# Substitutions in a minibinder against an alpha/beta hydrolase

The target was an alpha/beta hydrolase family protein from Actinomycetes.

Target sequence: MAGELTRWAGTGESSPGARRVLVLPGAGYNASMPGLALPMRALTLDGWDVWHAQWSLSGGSREDARGVVEGVLSQWDTGQSGPPDLVVGKSIGTMGAGWVADHGIPAVWTTPLLTDEGCVRDLARATAPALLVAGTEDAAWDDAAVARIEAPAHRIEGADHGWHTGDWRRELEVLRELTEAVAGFAAELR

Starting binder sequence: MLKINVPEKYKQAVIAVKQKLSEMGVYKPLKRAIEASGKTDMTLDEFAEFAIEALAENGGGRYSYEQARAIVQEVIDNELRAQQ

Computed backbone of the complex, before any changes:
């Protein structure tokens, strides 16, 4: 199934000429879930024009998922003037790393697929600023891959691939830490 | 983080299942069940059974065992296919 671009209709409209962020969600972790919705809200409040992908990837191979991700990025290329000013990717959204590297786009990669060699290669060849964010219980994390990528990493204690810890009080703090990392990275782009 | 040994060709499938269950909020029950078993080496099928049970028993009543099995097996099948 193909994916599509959606302008996020949060609260209010972006200003003309606002910098644009493209959010690439996970396979089952969509833009309405807290680990994406909260950073997107923070970026909206900070003046970003927020766009996100929507897709259904169930029942397909990793190569099928890569094709869907690439299809959404092609929609951006044909429908927008120039690349976005920031990409925020989650999990399978890391398959956008090649396009990001090709266009020199700053990126925050949350729960990146560091166990996928293709993703690691693309993350490693990028030259624009990047930040990797993941929990210490995230099975997709790989220290050797991080060493190859050489981007800064922010680890969030106790969180797994879904930003869960099993303790709701700690999960609120996980989401705060994640949101601050994304918003802070974005604020330093000037 | 849960440490288990499975044959090398299945490591990516195990990682994908852990990722899926994490997104579904049931990774911690899976980790606890495997730790309680005392097993550090297991087949893919043994791991899958732990994952199926974790999802069925801790998914808030959303999934029968049959549905949990279908979910876990689909993740495994997609990963094995992608590696071939």
């Amino acid at each position: 199934m193909a994916g599509e671009l959606t302008r996020w209709a949060g609260t209010g409209e972006s200003s003309p000429g606002a910098r644009r962020v493209l959010v690439l969600p996970g396979a089952g972790y969509n833009a309405s879930m807290p680990g994406l919705a909260l950073p997107m809200r923070a970026l909206t409040l900070d003046g970003w024009d927020v766009w996100h992908a929507q897709w259904s990837l169930s029942g397909g191979s990793r190569e099928d998922a890569r094709g869907v991700v690439e299809g959404v990025l092609s929609q951006w290329d044909t429908g927008q003037s120039g690349p976005p000013d920031l990409v925020v990717g989650k999990s399978i959204g890391t398959m956008g790393a090649g396009w990001v590297a090709d266009h020199g786009i700053p990126a925050v990669w949350t729960t990146p697929l560091l166990t996928d060699e293709g993703c690691v290669r693309d993350l490693a060849r990028a030259t624009a600023p990047a930040l990797l964010v993941a929990g210490t219980e995230d099975a997709a994390w790989d220290d050797a891959a991080v060493a190859r990528i050489e981007a800064p990493a922010h680890r969030i204690e106790g969180a797994d691939h879904g930003w869960h810890t099993g303790d709701w009080r700690r999960e609120l703090e996980v989401l705060r830490e994640l949101t601050e990392a994304v918003a802070g990275f974005a604020a330093e782009l000037r | 983080m849960l440490k288990i040994n499975v044959p090398e060709k299945y490591k990516q499938a195990v990682i994908a299942v852990k990722q899926k269950l994490s997104e579904m909020g049931v990774y911690k029950p899976l980790k606890r069940a495997i730790e309680a078993s005392g097993k550090t080496d297991m087949t893919l099928d043994e791991f899958a059974e732990f994952a199926i049970e974790a999802l069925a028993e801790n998914g808030g009543g959303r999934y029968s065992y049959e549905q949990a099995r279908a979910i876990v097996q689909e993740v495994i099948d997609n990963e094995l296919r992608a590696q071939q």

All structures and binding outcomes described here were computed by a prediction model, and none was measured.

## Helix 1 and the target's Thr115 and His161

The first mutant carried I15F in helix 1 of the binder, where the isoleucine rested against the target's Thr115. Predicted binding was far weaker, and the starting design remained the incumbent, the best design so far and the parent of the next mutant. The model could not place the mutant on the target with confidence. A phenyl ring is larger and flatter than an isoleucine side chain and may not have fitted the available space.

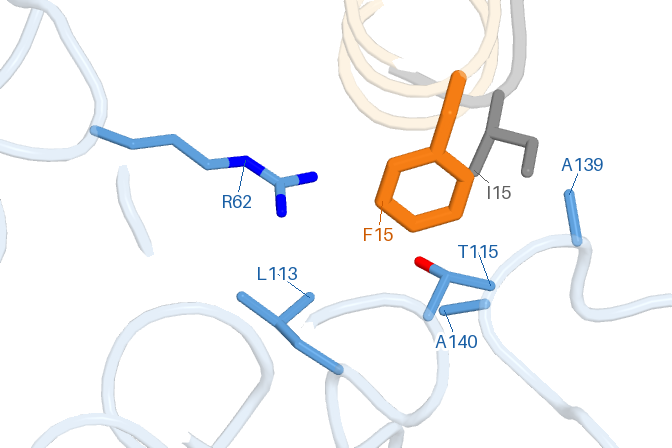
I15F near the target's Leu113, Thr115, Ala139 and Ala140, with the old side chain in gray, the new one in orange and target residues in blue. Only one of the repeated predictions is pictured each time, with dashes for its possible hydrogen bonds; the text goes by what most predictions agree on, which may be fewer bonds.

E23K reversed a charge farther along helix 1, where the glutamate lay against the target's His161. Predicted affinity was much lower, and the substitution was discarded. No reliable complex emerged, but a plausible reading is that the surroundings of the histidine suited a carboxylate better than a long, positive side chain.

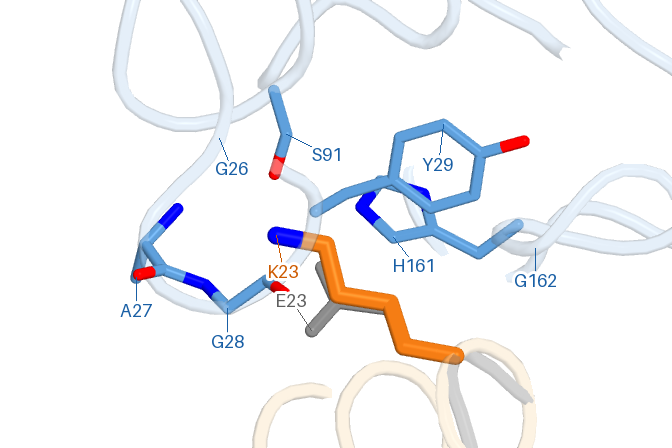
E23K laid onto the earlier design's pose, near the target's Tyr29, Ser91 and His161.

E23F replaced the same glutamate, the neighbor of the target's His161, with an uncharged aromatic residue. By the model, this mutant was far less likely to bind than the incumbent, and its position on the target was uncertain. Although phenylalanine can stack against histidine, a ring apparently could not stand in for the charge or shape of glutamate here.

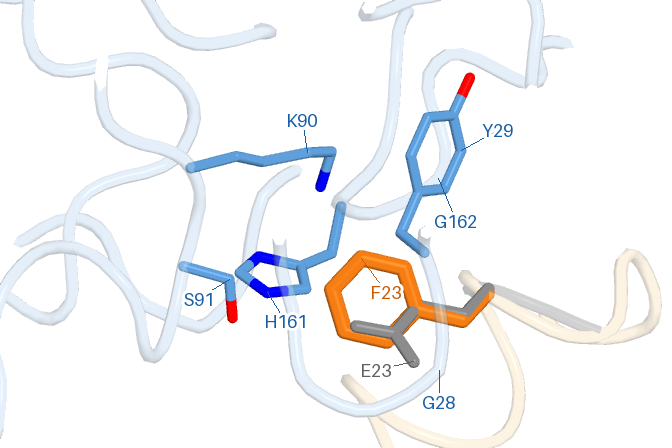
E23F superimposed on the earlier design's pose, with the target's Tyr29, Lys90, Ser91 and His161.

## Helices 4 and 2 and the target's Arg62 and Thr165

In helix 4, A82E changed an alanine that only grazed the target's Arg62. Predicted affinity was higher, and the mutant became the incumbent. The new glutamate lay against the target's Ser61 and Arg62 and formed hydrogen bonds to Ser61 and to the backbone of Arg62 and Glu63. These residues sit where a target helix begins, so the carboxylate probably capped the backbone NH groups left exposed in its first turn.

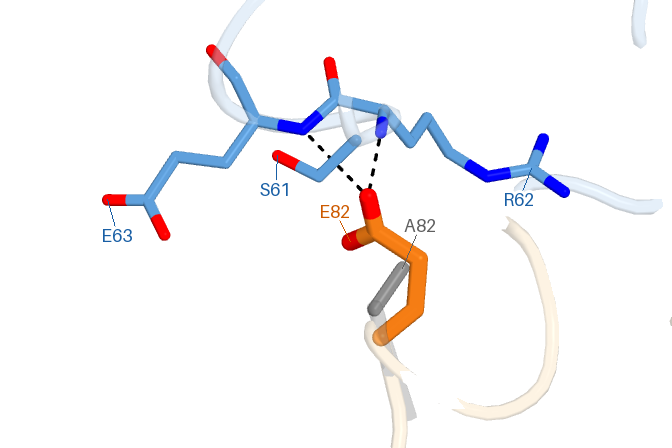
A82E beside the target's Ser61, Arg62 and Glu63.

With Glu82 now in the binder, R81H altered the adjacent arginine, which had only marginal contact with the target's Gly59. The substitution was predicted to diminish binding sharply and was dropped. The model found no dependable arrangement for the pair, and the arginine's slight contact did not explain so large an effect.

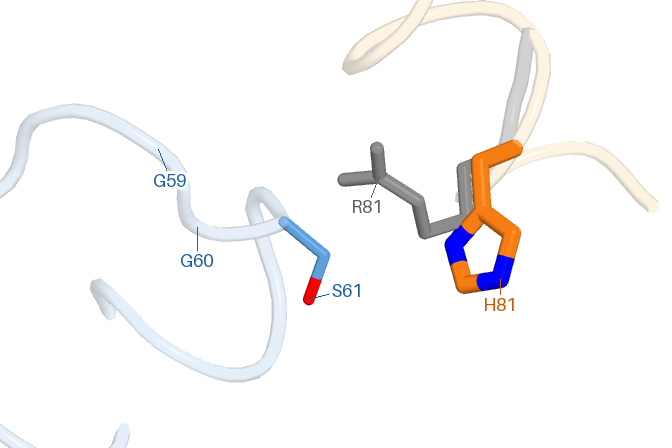
R81H laid onto the earlier design's pose, next to the target's Gly59, Gly60 and Ser61.

K28L, in helix 2, replaced a lysine that brushed the target's Thr165. Predicted binding was weaker, so the lysine stayed. Leucine made fuller contact with that threonine, but the binder's Asn78 and Glu82 lost their hydrogen bonds to the backbone of the target's Gly60 and Glu63, respectively. Closer local packing may have come at the price of a shift elsewhere in the interface.

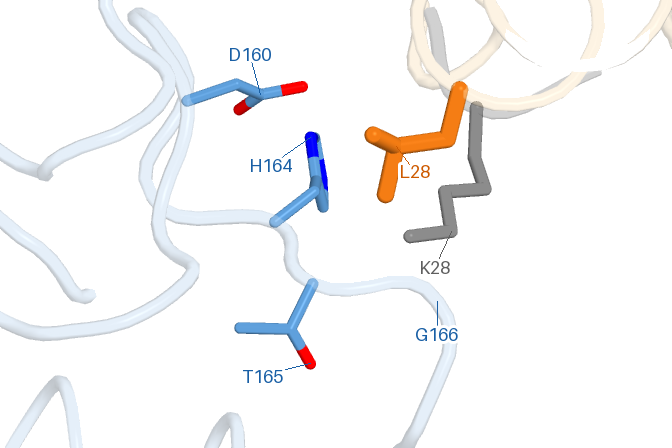
K28L with the target's Asp160, His164, Thr165 and Gly166.

E82L exchanged the glutamate that hydrogen-bonded to the target's Ser61, Arg62 and Glu63 for a nonpolar residue of similar size. Predicted affinity fell far below that of the incumbent, and no bound position could be assigned with confidence. A leucine side chain cannot accept hydrogen bonds, which suggested that the earlier gain at this position came from polarity more than bulk.

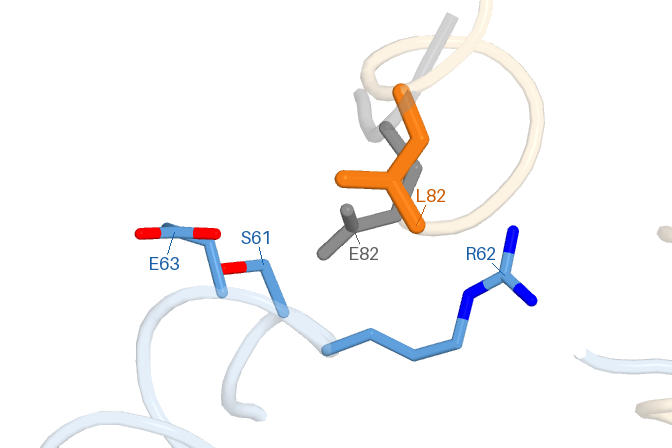
E82L near the target's Ser61, Arg62 and Glu63.

## Helix 1, the binder's loops and a site outside the interface

E23R put arginine in place of the helix 1 glutamate that touched the target's His161. It was expected to hurt binding severely and was not kept. The model again gave no trustworthy complex. Arginine offers more hydrogen bond donors than lysine, but it also reverses the charge, and the result was consistent with a preference for an acidic residue here.

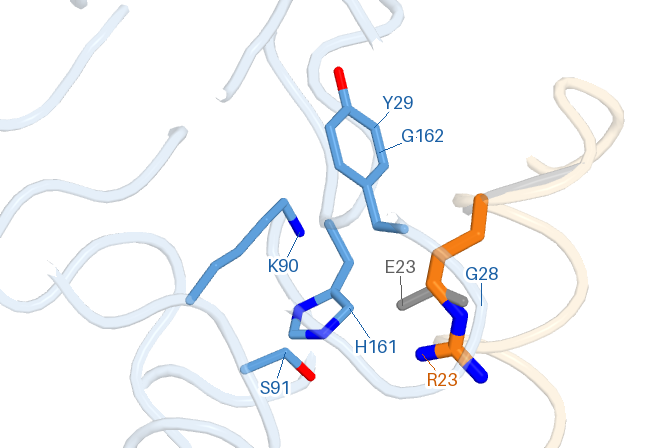
E23R overlaid on the earlier design's pose, near the target's Tyr29, Lys90, Ser91 and His161.

Y65E changed a helix 4 tyrosine that had no persistent contact with the target. Predicted binding was stronger, and the new incumbent carried both A82E and Y65E. The binder's Glu65 made no lasting contact either, and its Glu82 lost the hydrogen bond to the target's Ser61, so the contacts did not account for the gain. An indirect effect on the binder's fold or net charge was possible.

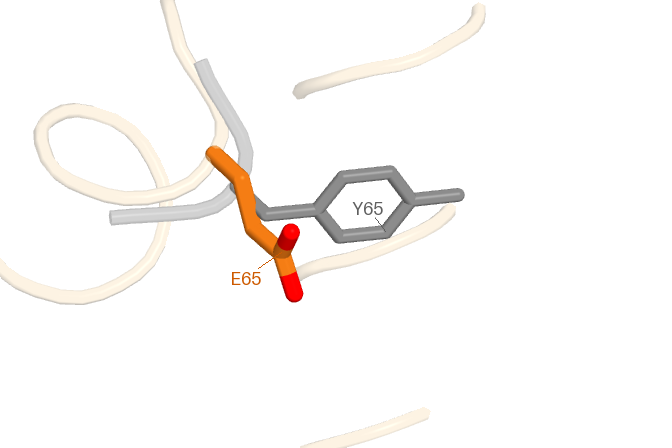
Y65E on the binder, with no target residue close enough to be drawn.

G25Q added a side chain in the loop after helix 1, where the glycine just reached the target's His164. The model rated this mutant much less likely to bind, and the glycine was retained. There was no well-defined complex to inspect. Glycine allows backbone angles that other residues disfavor, so glutamine may have strained the turn, or it may simply have crowded the histidine.

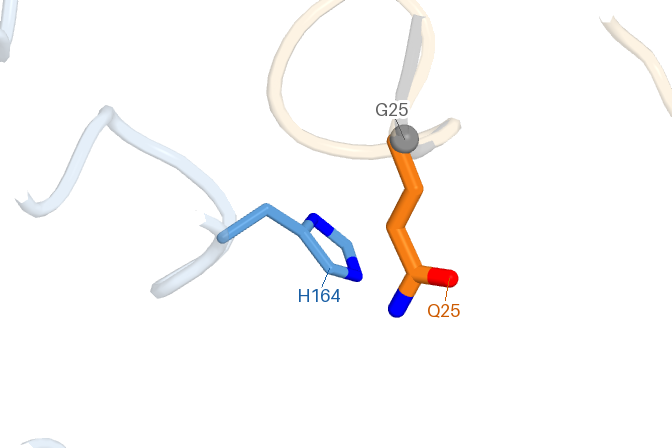
G25Q laid onto the earlier design's pose, beside the target's His164.

At the binder's N terminus, M1E replaced a methionine that lay along the target's Glu137, Asp138 and Ala139 and hydrogen-bonded through its backbone to Glu137. Predicted affinity dropped steeply, leaving the incumbent in place. The mutant could not be docked reliably. It had probably traded useful packing for repulsion from this acidic stretch of the target.

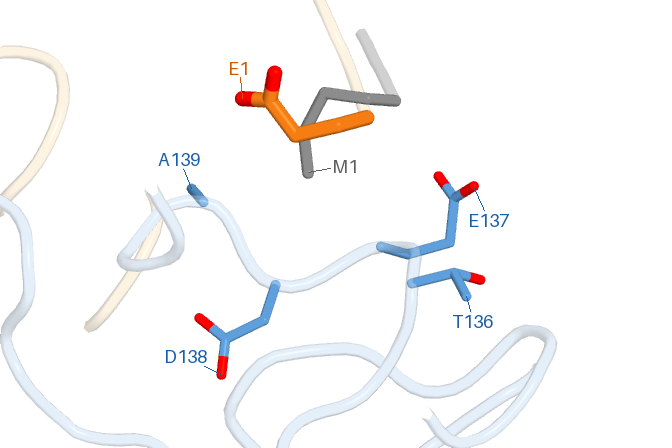
M1E alongside the target's Thr136, Glu137, Asp138 and Ala139.

I15V shortened the helix 1 isoleucine, which in the incumbent touched the target's Thr115 and Ala139. Predicted affinity was lower, and the substitution was set aside. Valine still reached Ala139 but no longer met Thr115, and the binder's Glu74 stopped packing against the target's Gly59. Together with I15F, this suggested a site sized for isoleucine, with valine too small and phenylalanine too large.

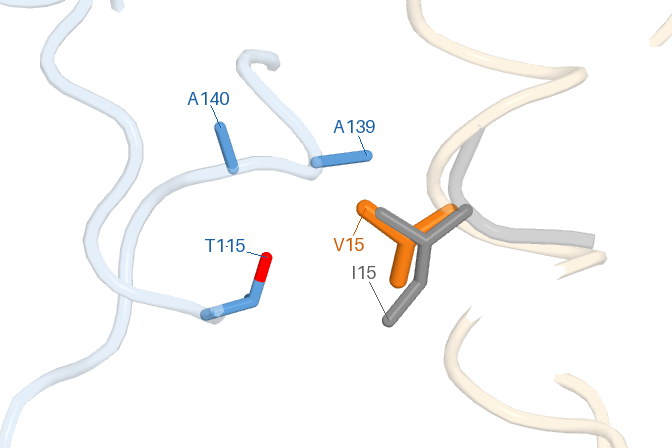
I15V with the target's Thr115, Ala139 and Ala140.

E23K was then made in the incumbent carrying A82E and Y65E, whose Glu23 still leaned on the target's His161. Predicted binding was once more far weaker, with no credible placement of the binder. The gains in helix 4 evidently did not offset a charge reversal at this site, and the glutamate stayed.

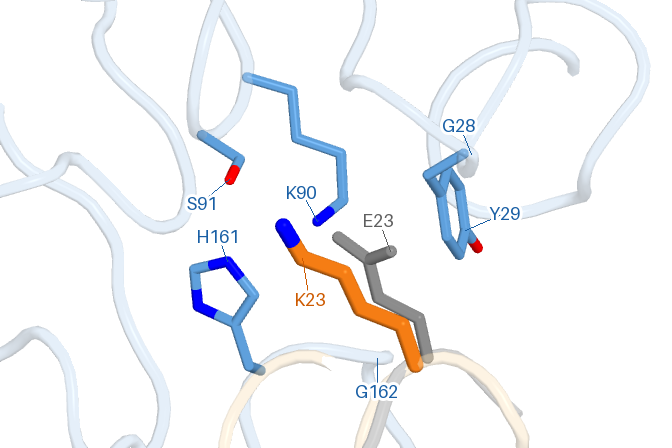
E23K superimposed on the earlier design's pose, with the target's Gly28, Tyr29, Lys90, Ser91 and His161.

## The contact faces of helices 1, 2 and 4

E74R reversed the charge of a helix 4 glutamate that sat against the target's Gly59 and hydrogen-bonded to its backbone. The substitution was predicted to diminish binding and was not carried forward. Arginine kept the packing but lost the hydrogen bond, perhaps because a donor had replaced an acceptor. The binder's Glu82 regained its hydrogen bond and packing with the target's Ser61, which apparently did not compensate.

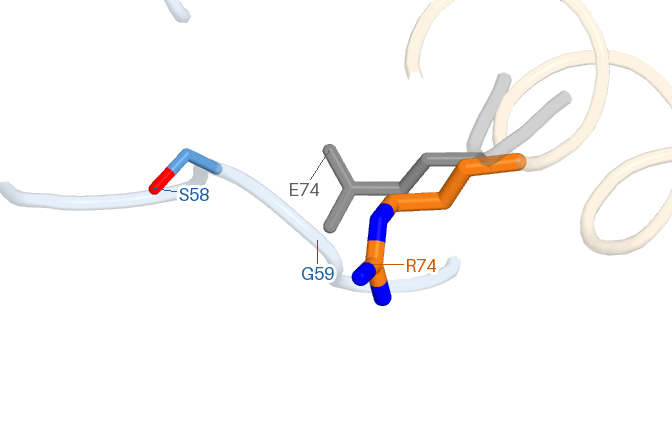
E74R next to the target's Ser58 and Gly59.

In helix 1, K18Y replaced a lysine that rested on the target's Ala139. By the model, the mutant was less likely to bind, and the incumbent stood. Tyrosine met the same alanine, and the binder's Glu82 recovered its contacts with the target's Ser61, but the binder's Met1 no longer packed against the target's Glu137. The broad ring may have disturbed the methionine, which shared this target loop.

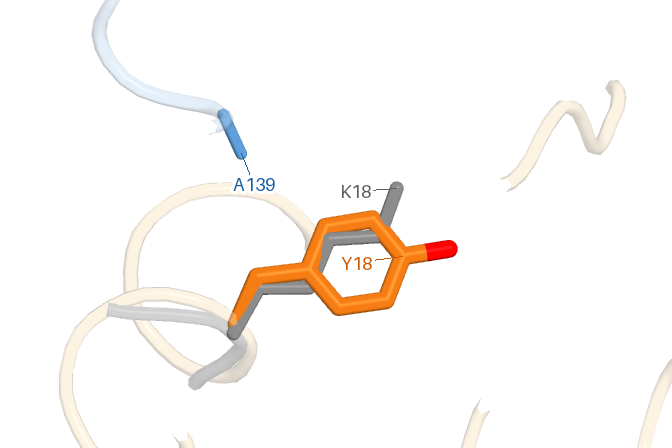
K18Y beside the target's Ala139.

Q19I put a branched, nonpolar residue at the next position of helix 1, where glutamine touched the target's His161. Predicted affinity was much higher, and Q19I joined A82E and Y65E in the incumbent. Isoleucine nestled against both Ala140 and His161 of the target, and the binder's Glu82 regained its hydrogen bond and packing with the target's Ser61. Meanwhile, the binder's Ile15 and Glu74 lost their packing against the target's Ala139 and Gly59, respectively. A compact hydrocarbon probably suited the alanine methyl group and histidine ring better than a flexible amide, which is costly to remove from water.

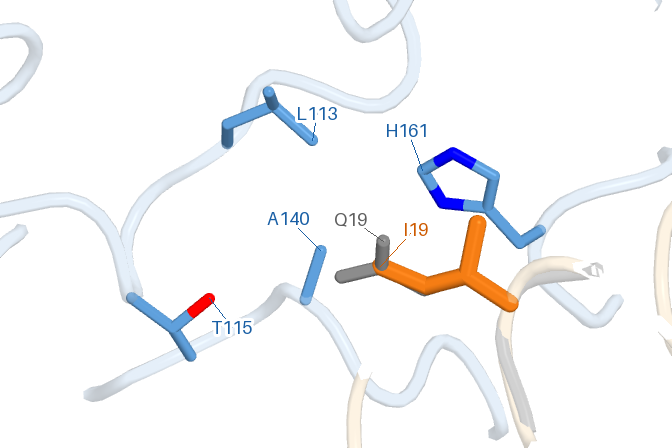
Q19I among the target's Leu113, Thr115, Ala140 and His161.

Y27I removed a helix 2 aromatic ring that lay against the target's Asp160. It was expected to hurt binding greatly, so the tyrosine was kept. Isoleucine still touched the aspartate, and the binder's Lys28 gained a hydrogen bond to the backbone of the target's Thr165, but the salt bridge between the binder's Lys31 and the target's Glu137 disappeared. The tyrosine may have held helix 2 in the position that this charge pair required.

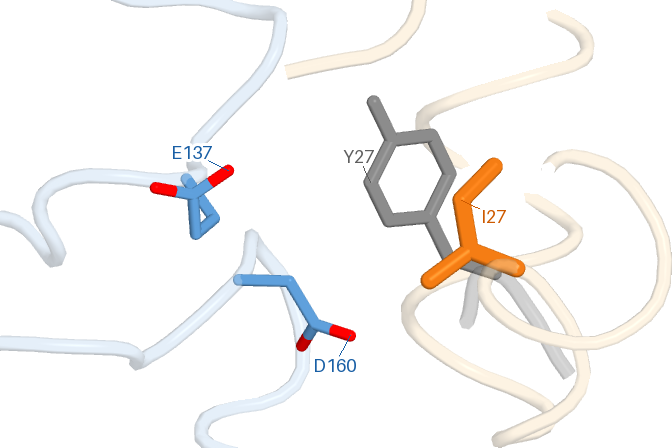
Y27I with the target's Glu137 and Asp160.

E82S shortened the helix 4 glutamate, which packed and hydrogen-bonded along the target's Ser61, Arg62 and Glu63 while sitting close to the like charge of Glu63. Predicted binding was essentially unchanged, and the incumbent was retained. Serine kept only the hydrogen bond to the backbone of the target's Arg62, and the binder's Asn78 lost its bond to the backbone of the target's Gly60. A small polar cap may have been sufficient, or relief of the charge repulsion may have balanced the lost contacts.

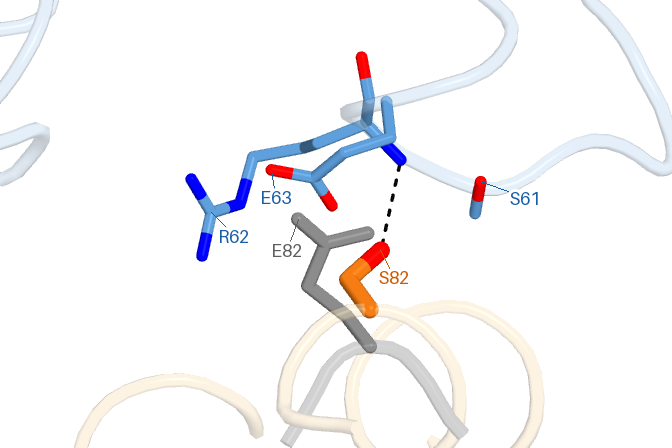
E82S beside the target's Ser61, Arg62 and Glu63.

## The interface as a whole

The best design combined Q19I, Y65E and A82E. Its predicted binding was far stronger than that of the starting design, and its interface was modelled with confidence.

Final binder sequence: MLKINVPEKYKQAVIAVKIKLSEMGVYKPLKRAIEASGKTDMTLDEFAEFAIEALAENGGGRYSEEQARAIVQEVIDNELREQQ

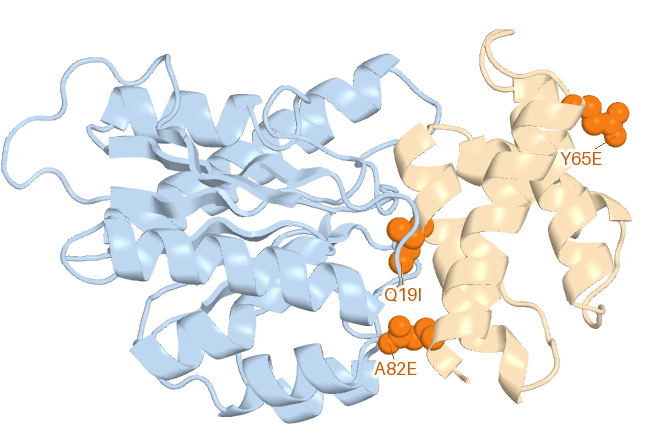
The whole final complex, with the target in pale blue, the binder in pale orange and the side chains introduced by Q19I, Y65E and A82E as orange spheres.

Along binder helix 1, the predictions favored closely fitted aliphatic residues: Ile15 against the target's Thr115, and Ile19 against its Ala140 and His161. Both a larger and a smaller residue were disfavored at position 15. Beside the target's His161, the binder's Glu23 was strongly preferred to lysine, arginine or phenylalanine, while the binder's Lys18 was preferred to tyrosine. The binder's Gln12 and Ser22 added hydrogen bonds to the target's Thr115 and His164, respectively, but were never varied.

Around that helix, the model favored keeping the binder's Met1, with no acidic side chain there to face the target's Glu137 and Asp138, and keeping the binder's Gly25 in the turn. In helix 2 it preferred Tyr27 and Lys28 to the aliphatic replacements tried. The binder's Lys28 and Lys31 formed salt bridges with the target's Asp160 and Glu137, respectively, in the final complex.

In binder helix 4, the predictions favored a hydrogen bond acceptor at position 82, either glutamate or serine, facing the backbone of the target's Arg62, and they strongly disfavored leucine. The binder's Asn78 and Glu79, both untested, supplied a hydrogen bond to the target's Gly60 and a salt bridge to its Arg62, respectively. Glutamate was preferred to arginine at binder position 74, and the binder's Glu65 and Arg81 were favored for reasons their contacts did not reveal. Overall, the predictions favored snug nonpolar packing near the target's Ala140, polar capping at its Arg62 and lysines facing its acidic loops, and they disfavored new aromatic bulk at every helix 1 position where it was tried.